Side-chain swaps in a minibinder against a zinc D-Ala-D-Ala carboxypeptidase

The starting design was a 64-residue, three-helix minibinder that sat against loops and strands of a zinc D-Ala-D-Ala carboxypeptidase from Eubacteriales. All structures and outcomes here were computed, and none was measured in an experiment.

Target sequence: MQTGAKGASVQKLQQQLAAAGFDPGPADGDFGPRTRRAVEQLQQCCGLKPDGVAGPQTLAALALLLPHQPQPGRRLGPHFAETEFACRCCGLVRVNPRLVHLLEQLREQLGGKPVVINSAYRCAAHNRAVGGARQSQHLPGNAADIAVTGAAPGEVAAAAEKIGFAGVGRYAGFTHVDVRAGGKARWVCT

Starting binder sequence: GPEGRMLAVIAEFRKKFKGAESDEEQARLLSDAQKQSAAIVKEDPSLAGPVRAFKTSMMREIYA

This is the structural model for those sequences.
């Protein structure tokens, strides 16, 4: 789907874009400039070419960013199963495929040591229950709190910065990584 | 005294933590509360237990 397209499929795309946090304008079934910009923003956020065309790769990324039931045995990368990113409260998942792509590179950078996902997607109810930030990157599925056996949180953080994670936070027992839009963030909380 | 200052640190943290917009702002609030708590324990070591309980409570909110 692209500029000039019309119909129920475009309206569904617009509803899905809005649900994923990308403003397509009204869900009117007309693929206009606002819908194109929302598709471009989604593509950029997920590490896809921002051509404004909702092709199969773009639609697959959008489906991952919407809350959905994880499929047992489904892998998002060679070393990461979809269930590892599910919310501990509701069991649903949202996951930015760029997060998984960078986690695979991080694992390789750290010598192939296992990466444990301590926390990834948090639904709104869970985020409130744990006192999470109002605009936490865990909410849209952009973030993971990780530990790597045999690597200190500071070593993991340095590798994550080198790999290109936009957000990197070093904590005493884990490292926060995220693929946020709009610039880099670095912090220490030990 | 130091008991009162500890209660003030806890109260201020809980108020500001709920208002944090970003993960990094939240981390800064935690770091500040930990620093203030450590200074209070250094002044009055009998507060080490209560401060440890507060730190555990904070970490459960992050690690959950």
């Amino acid at each position: 789907m692209q500029t000039g397209a019309k119909g129920a499929s475009v309206q569904k795309l617009q509803q899905q874009l809005a649900a994923a946090g990308f403003d397509p304008g009204p869900a009117d079934g007309d693929f206009g400039p606002r819908t194109r910009r929302a598709v471009e923003q989604l593509q950029q956020c997920c590490g896809l070419k921002p051509d404004g065309v909702a092709g199969p790769q773009t639609l697959a990324a959008l489906a991952l960013l919407l809350p959905h039931q994880p499929q047992p045995g489904r892998r998002l990368g060679p070393h990461f199963a979809e269930t590892e990113f599910a919310c501990r409260c509701c069991g649903l998942v949202r996951v930015n495929p760029r997060l998984v792509h960078l986690l695979e590179q991080l694992r390789e950078q750290l010598g192939g040591k296992p990466v444990v996902i301590n926390s990834a997607y948090r639904c709104a109810a869970h985020n409130r229950a744990v006192g999470g930030a109002r605009q936490s990157q865990h909410l849209p599925g952009n973030a993971a709190d990780i530990a790597v056996t045999g690597a200190a949180p500071g070593e993991v953080a340095a590798a994550a910065e080198k790999i290109g994670f936009a957000g990197v936070g070093r904590y005493a027992g884990f490292t926060h990584v995220d693929v946020r839009a709009g610039g880099k963030a670095r912090w220490v909380c030990t | 005294g130091p008991e009162g200052r500890m209660l003030a640190v806890i109260a201020e943290f809980r108020k500001k933590f709920k208002g944090a917009e970003s993960d990094e702002e939240q981390a800064r609030l935690l770091s500040d509360a930990q620093k203030q708590s450590a200074a209070i324990v250094k002044e009055d070591p009998s507060l080490a237990g209560p401060v440890r309980a507060f730190k555990t409570s904070m970490m459960r909110e992050i690690y959950a």

The binder's second helix supplied much of the interface, with Asp23, Glu24 and Ala27 gathered around target Trp187. The loop before it ran along target Arg134 and Gln135, while the end of the third helix rested on target Tyr171 and Phe174.

The first mutant was E24Y/A64W. Binder Glu24 had formed a salt bridge with target Arg180 and leaned on Trp187, while the binder's terminal Ala64 touched target Val130. Once these swaps were made, the predicted interaction was severely undermined. No reliable pose emerged. Losing the salt bridge was a plausible cause, though either large aromatic might also have fitted poorly.

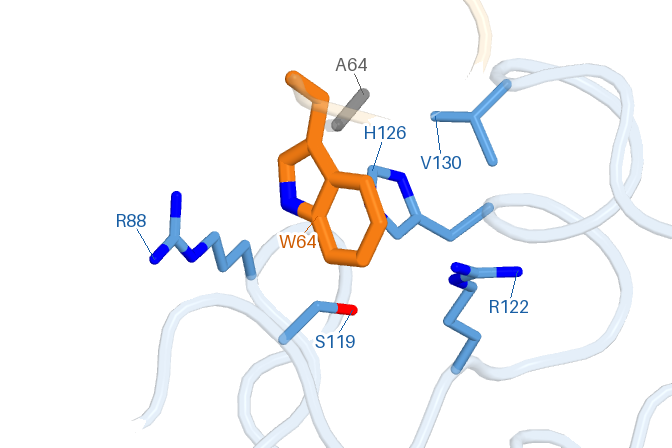
A64W is shown near target Arg122, His126 and Val130, with the old side chain gray, the new one orange and target residues blue. Each close-up shows one of several predicted models, with close polar atoms joined by dashes; some don't hold up in repeat predictions, and the text doesn't count them.

The next mutant, E24I, changed only the glutamate that paired with target Arg180. The sequence containing it was predicted to bind far more loosely than the start, and it could not be placed with confidence. Isoleucine cannot pair with arginine, which suggested that the acid mattered and that its loss could have sufficed to explain the previous result.

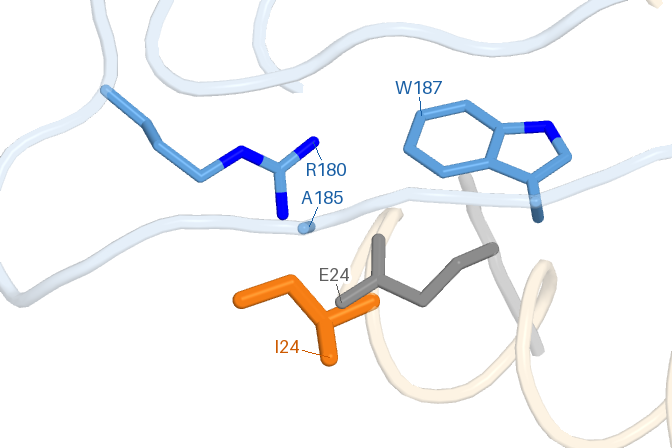
E24I is shown with target Arg180, Ala185 and Trp187.

A27F/Y63L altered two helices. Binder Ala27 had nestled against target Tyr171, Trp187 and Cys189, and binder Tyr63 had touched target Phe174 while hydrogen bonding to the Gly173 backbone. With both swaps in place, the binder was expected to hold the target much more loosely than the start. Its pose was uncertain, but crowding at position 27 seemed a reasonable suspect.

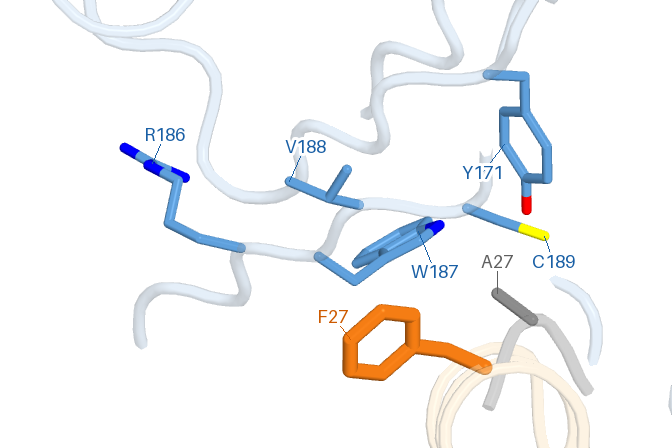
A27F is shown with target Tyr171, Trp187 and Cys189.

In D23L/I62V, leucine replaced an aspartate that had hydrogen bonded to target Ser136 and the Gln137 backbone, lying against His176 and Trp187 near the like-charged Asp178. Valine shortened binder Ile62, which had rested on target Tyr171 and Phe174. Taken as a pair, the swaps gave far weaker predicted binding than the start, with no dependable pose. Lost hydrogen bonds may have outweighed any relief of charge repulsion, although the valine's share was unknown.

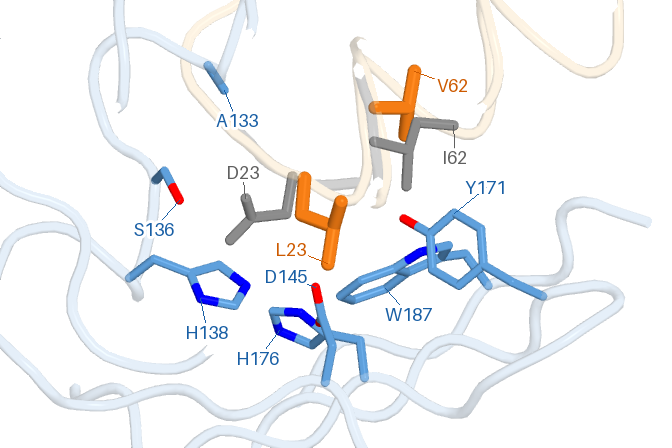
D23L/I62V is laid onto the earlier design's pose, with target Ser136, Tyr171, His176 and Trp187.

A27F was then tried alone, at the alanine facing target Tyr171, Trp187 and Cys189. When the binder underwent this swap, its complex was predicted to form far less readily than the starting one. No trustworthy pose was found. Phenylalanine was therefore harmful without Y63L, probably because the space was too tight for a ring.

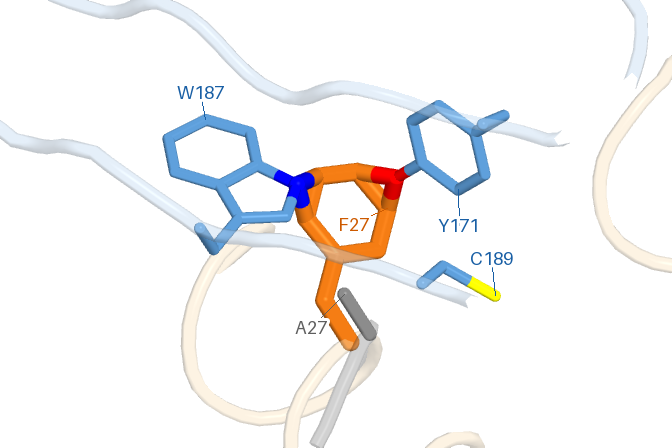
The single swap A27F is shown among target Tyr171, Trp187 and Cys189.

F17V/E61D shortened binder Phe17, which had lain against target Gly131 from the first helix, and binder Glu61, which only grazed target Val130 from the third. Once the swaps were made, the modelled interaction was roughly preserved, and the start remained the best design so far. Val17 had no steady contact, and Asp61 skimmed target Val130 and Gly131. Binder Ile62 gained a backbone hydrogen bond with target Val130, while binder Gln26 lost its packing against target Ala133. The phenyl ring apparently contributed little, unless gains and losses cancelled.

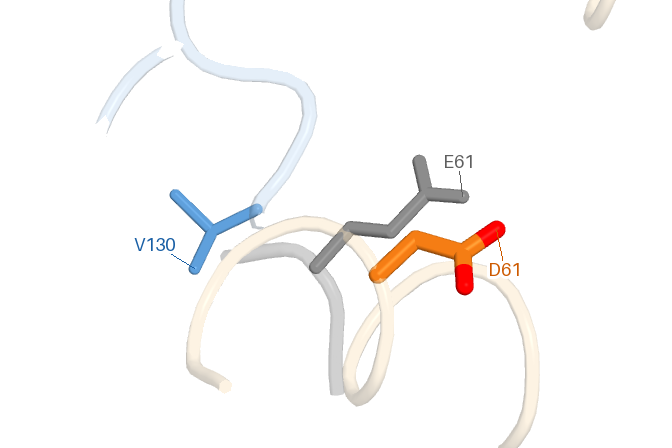
E61D is shown beside target Val130.

E21K/I62E changed charges at two sites. Binder Glu21, in the loop, had made a salt bridge with target Arg134 and a backbone hydrogen bond with Gln135, while binder Ile62 lay on target Tyr171 and Phe174. This sequence was computed to bind much more loosely than the start and had no settled pose. Lysine may have repelled the arginine, and a carboxylate would probably have been costly to bury against aromatic rings.

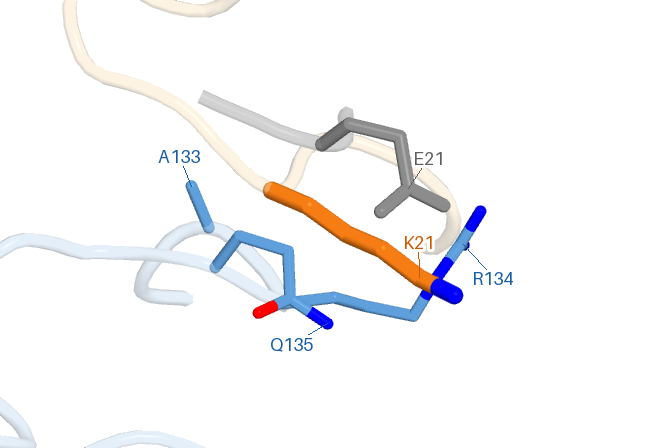
E21K is laid onto the earlier design's pose, beside target Ala133, Arg134 and Gln135.

S31A/I62A trimmed binder Ser31, which had brushed target Cys189 from the second helix, along with the isoleucine on the target's aromatic pair. With both alanines present, predicted binding was weaker than at the start. The pose was unresolved, but reduced nonpolar contact at position 62 seemed the likelier cause, given how little the serine had touched.

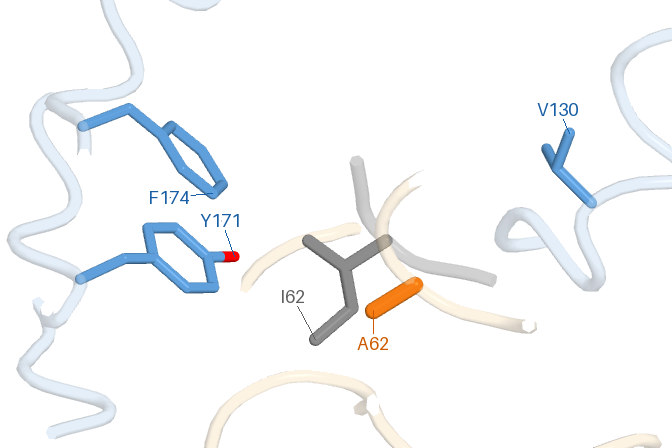
I62A is shown with target Val130, Tyr171 and Phe174.

E21S put a small, neutral side chain in place of the glutamate paired with target Arg134. Taken alone, it was expected to bind less tightly than the start, and it yielded no reliable pose. Since serine brought no opposing charge, the result suggested that the glutamate's salt bridge and packing were useful in themselves.

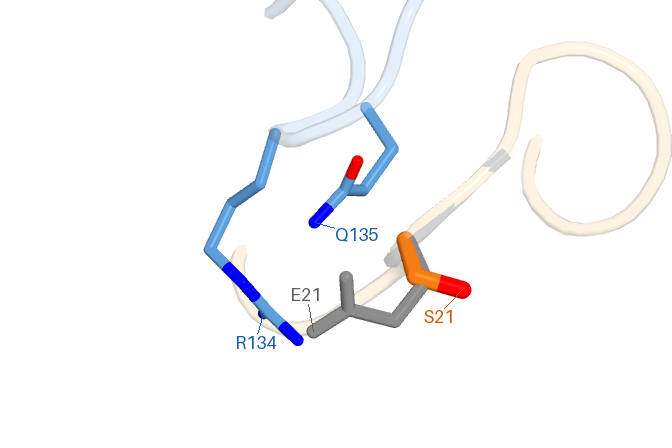
E21S is shown with target Arg134 and Gln135.

D23Y/I62M returned to the aspartate bonded to target Ser136 and Gln137 and the isoleucine against target Tyr171 and Phe174. After these swaps, the complex was predicted to form far less readily than the starting one. Its geometry remained uncertain. Like leucine, tyrosine may have been a poor substitute in a compact polar site, but both had been tried only alongside a swap at position 62.

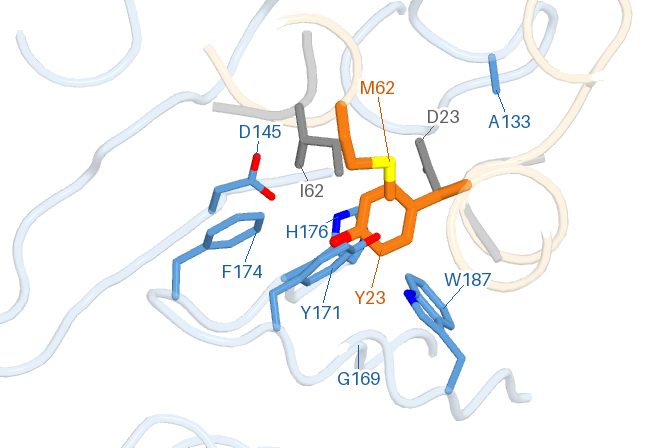
D23Y/I62M is laid onto the earlier design's pose, with target Tyr171, Phe174, His176 and Trp187.

E61D/A64F involved two binder residues near target Val130, which Glu61 had grazed and Ala64 had touched more fully. Once both swaps were made, the predicted interaction stayed about the same, so the start was kept. Asp61 still skimmed target Val130, and Phe64 made only glancing contact with target Ser119, His126 and Val130. The added ring seemed to find no snug site.

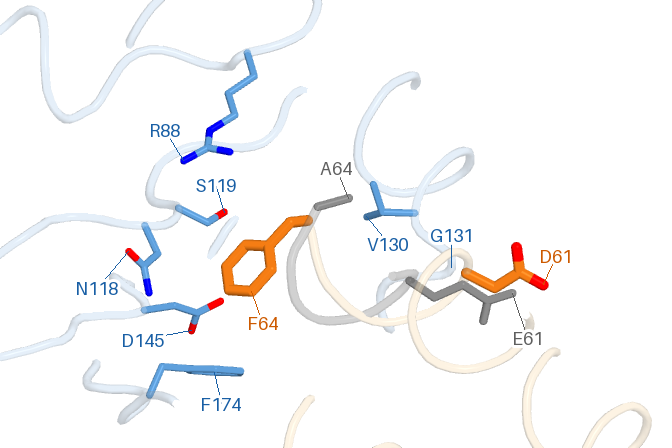
E61D/A64F is shown with target Arg88, Ser119, Val130 and Phe174.

F17R placed arginine where the first helix's phenylalanine had lain against target Gly131. The sequence containing it was predicted to bind more tightly and became the best design so far. Arg17 kept that packing and hydrogen bonded to the backbones of target Val130 and Gly131, although binder Gln26 no longer packed against target Ala133. The likely gain came from a long side chain donating hydrogen bonds to exposed carbonyls, which neither phenylalanine nor valine could do.

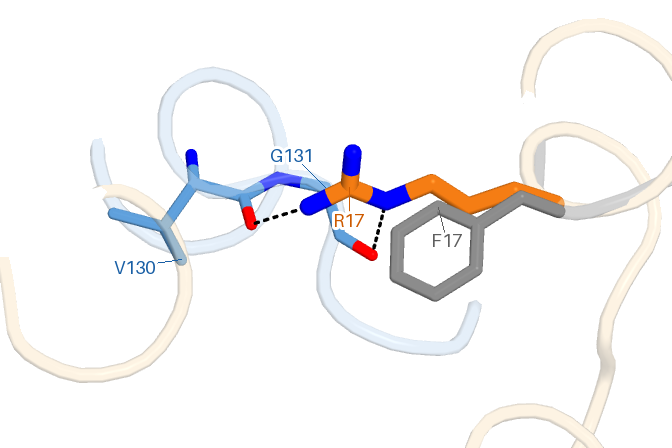
F17R is shown with target Val130 and Gly131.

A27G/Y63S was built on the Arg17 design, in which binder Ala27 touched target Tyr171, Trp187 and Cys189, and binder Tyr63 touched target Phe174. With these swaps, the binder was computed to hold the target far more tightly, and both were carried forward. Gly27 only brushed the alanine's former partners, while Ser63 still met target Phe174. Elsewhere, binder Ser31 settled against target Cys189 and binder Met59 against target Tyr171. Smaller residues may have let the helices sit closer, consistent with the penalty for A27F, but neither swap could be credited separately.

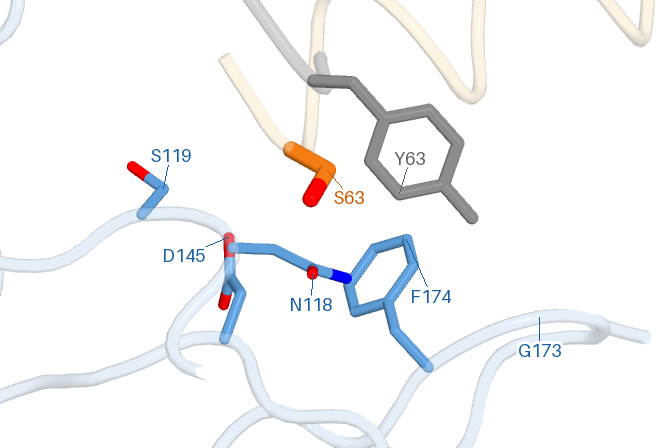
Y63S is shown with target Asp145, Gly173 and Phe174.

M59I/I62V changed the third helix, where Met59 now touched target Tyr171 and Ile62 touched target Tyr171 and Phe174. Taken together, the swaps were expected to give looser binding than the best design so far, and they were dropped. Ile59 met target Phe174 instead of Tyr171. Val62 kept both aromatic partners, and its backbone hydrogen bonded to target Arg122. These contacts did not readily explain the decline.

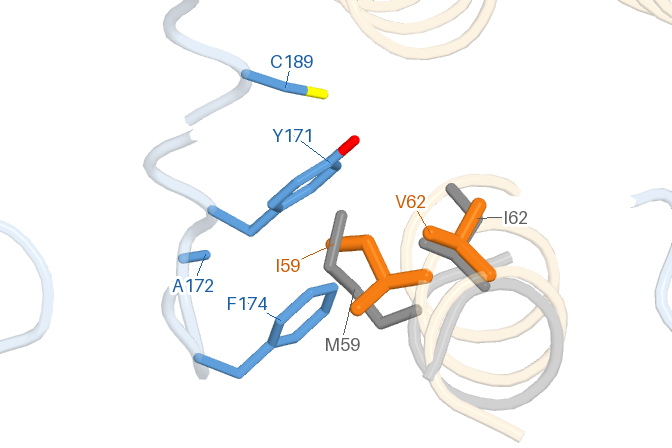
M59I/I62V is shown with target Tyr171, Ala172 and Phe174.

Q34L/M59N replaced binder Gln34, which had scarcely reached target Cys189 and Thr190 from the second helix, and the methionine on target Tyr171. When the binder underwent these swaps, its complex was predicted to form more readily than that of the best design so far, and both were kept. Leu34 rested on target Thr190. Asn59 hydrogen bonded to the target's Gly173 backbone and lay against Gly173 and Phe174. Binder Leu30 also gained contact with target Tyr171, and binder Ser63 with target Asp145. The extra packing, the new hydrogen bond or both may have been responsible.

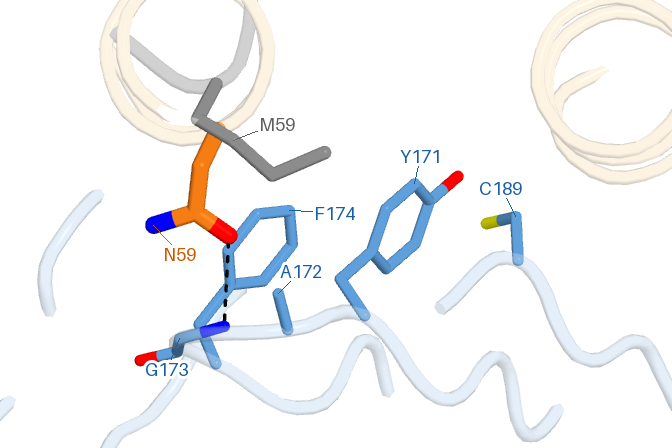
M59N is shown with target Tyr171, Gly173 and Phe174.

The best design overall carried F17R/A27G/Q34L/M59N/Y63S. It had a confidently modelled interface and far stronger predicted binding than the start.

Final binder sequence: GPEGRMLAVIAEFRKKRKGAESDEEQGRLLSDALKQSAAIVKEDPSLAGPVRAFKTSMNREISA

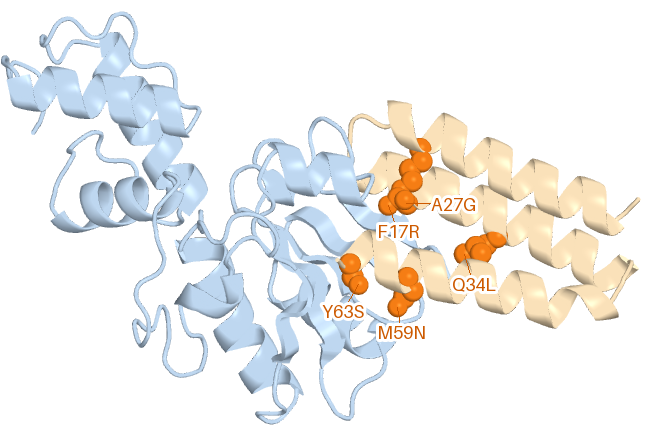
The whole final complex is shown with the target pale blue, the binder pale orange and side chains that differ from the start as orange spheres.

Against this target, the predictions favored acids at binder positions 21 and 24, facing target Arg134 and Arg180, and an arginine at 17 to reach the backbone of target Val130 and Gly131. On the evidence of paired swaps only, they also favored keeping binder Asp23 by target Ser136 and binder Ile62 on target Tyr171 and Phe174. Small residues at binder positions 27 and 63 were preferred together, as were a nonpolar leucine at 34 and a hydrogen-bonding asparagine at 59. The predictions argued against removing the acids that pair with arginines, putting a bulky ring at 27 and, less certainly, making 23 hydrophobic or shrinking or charging 62.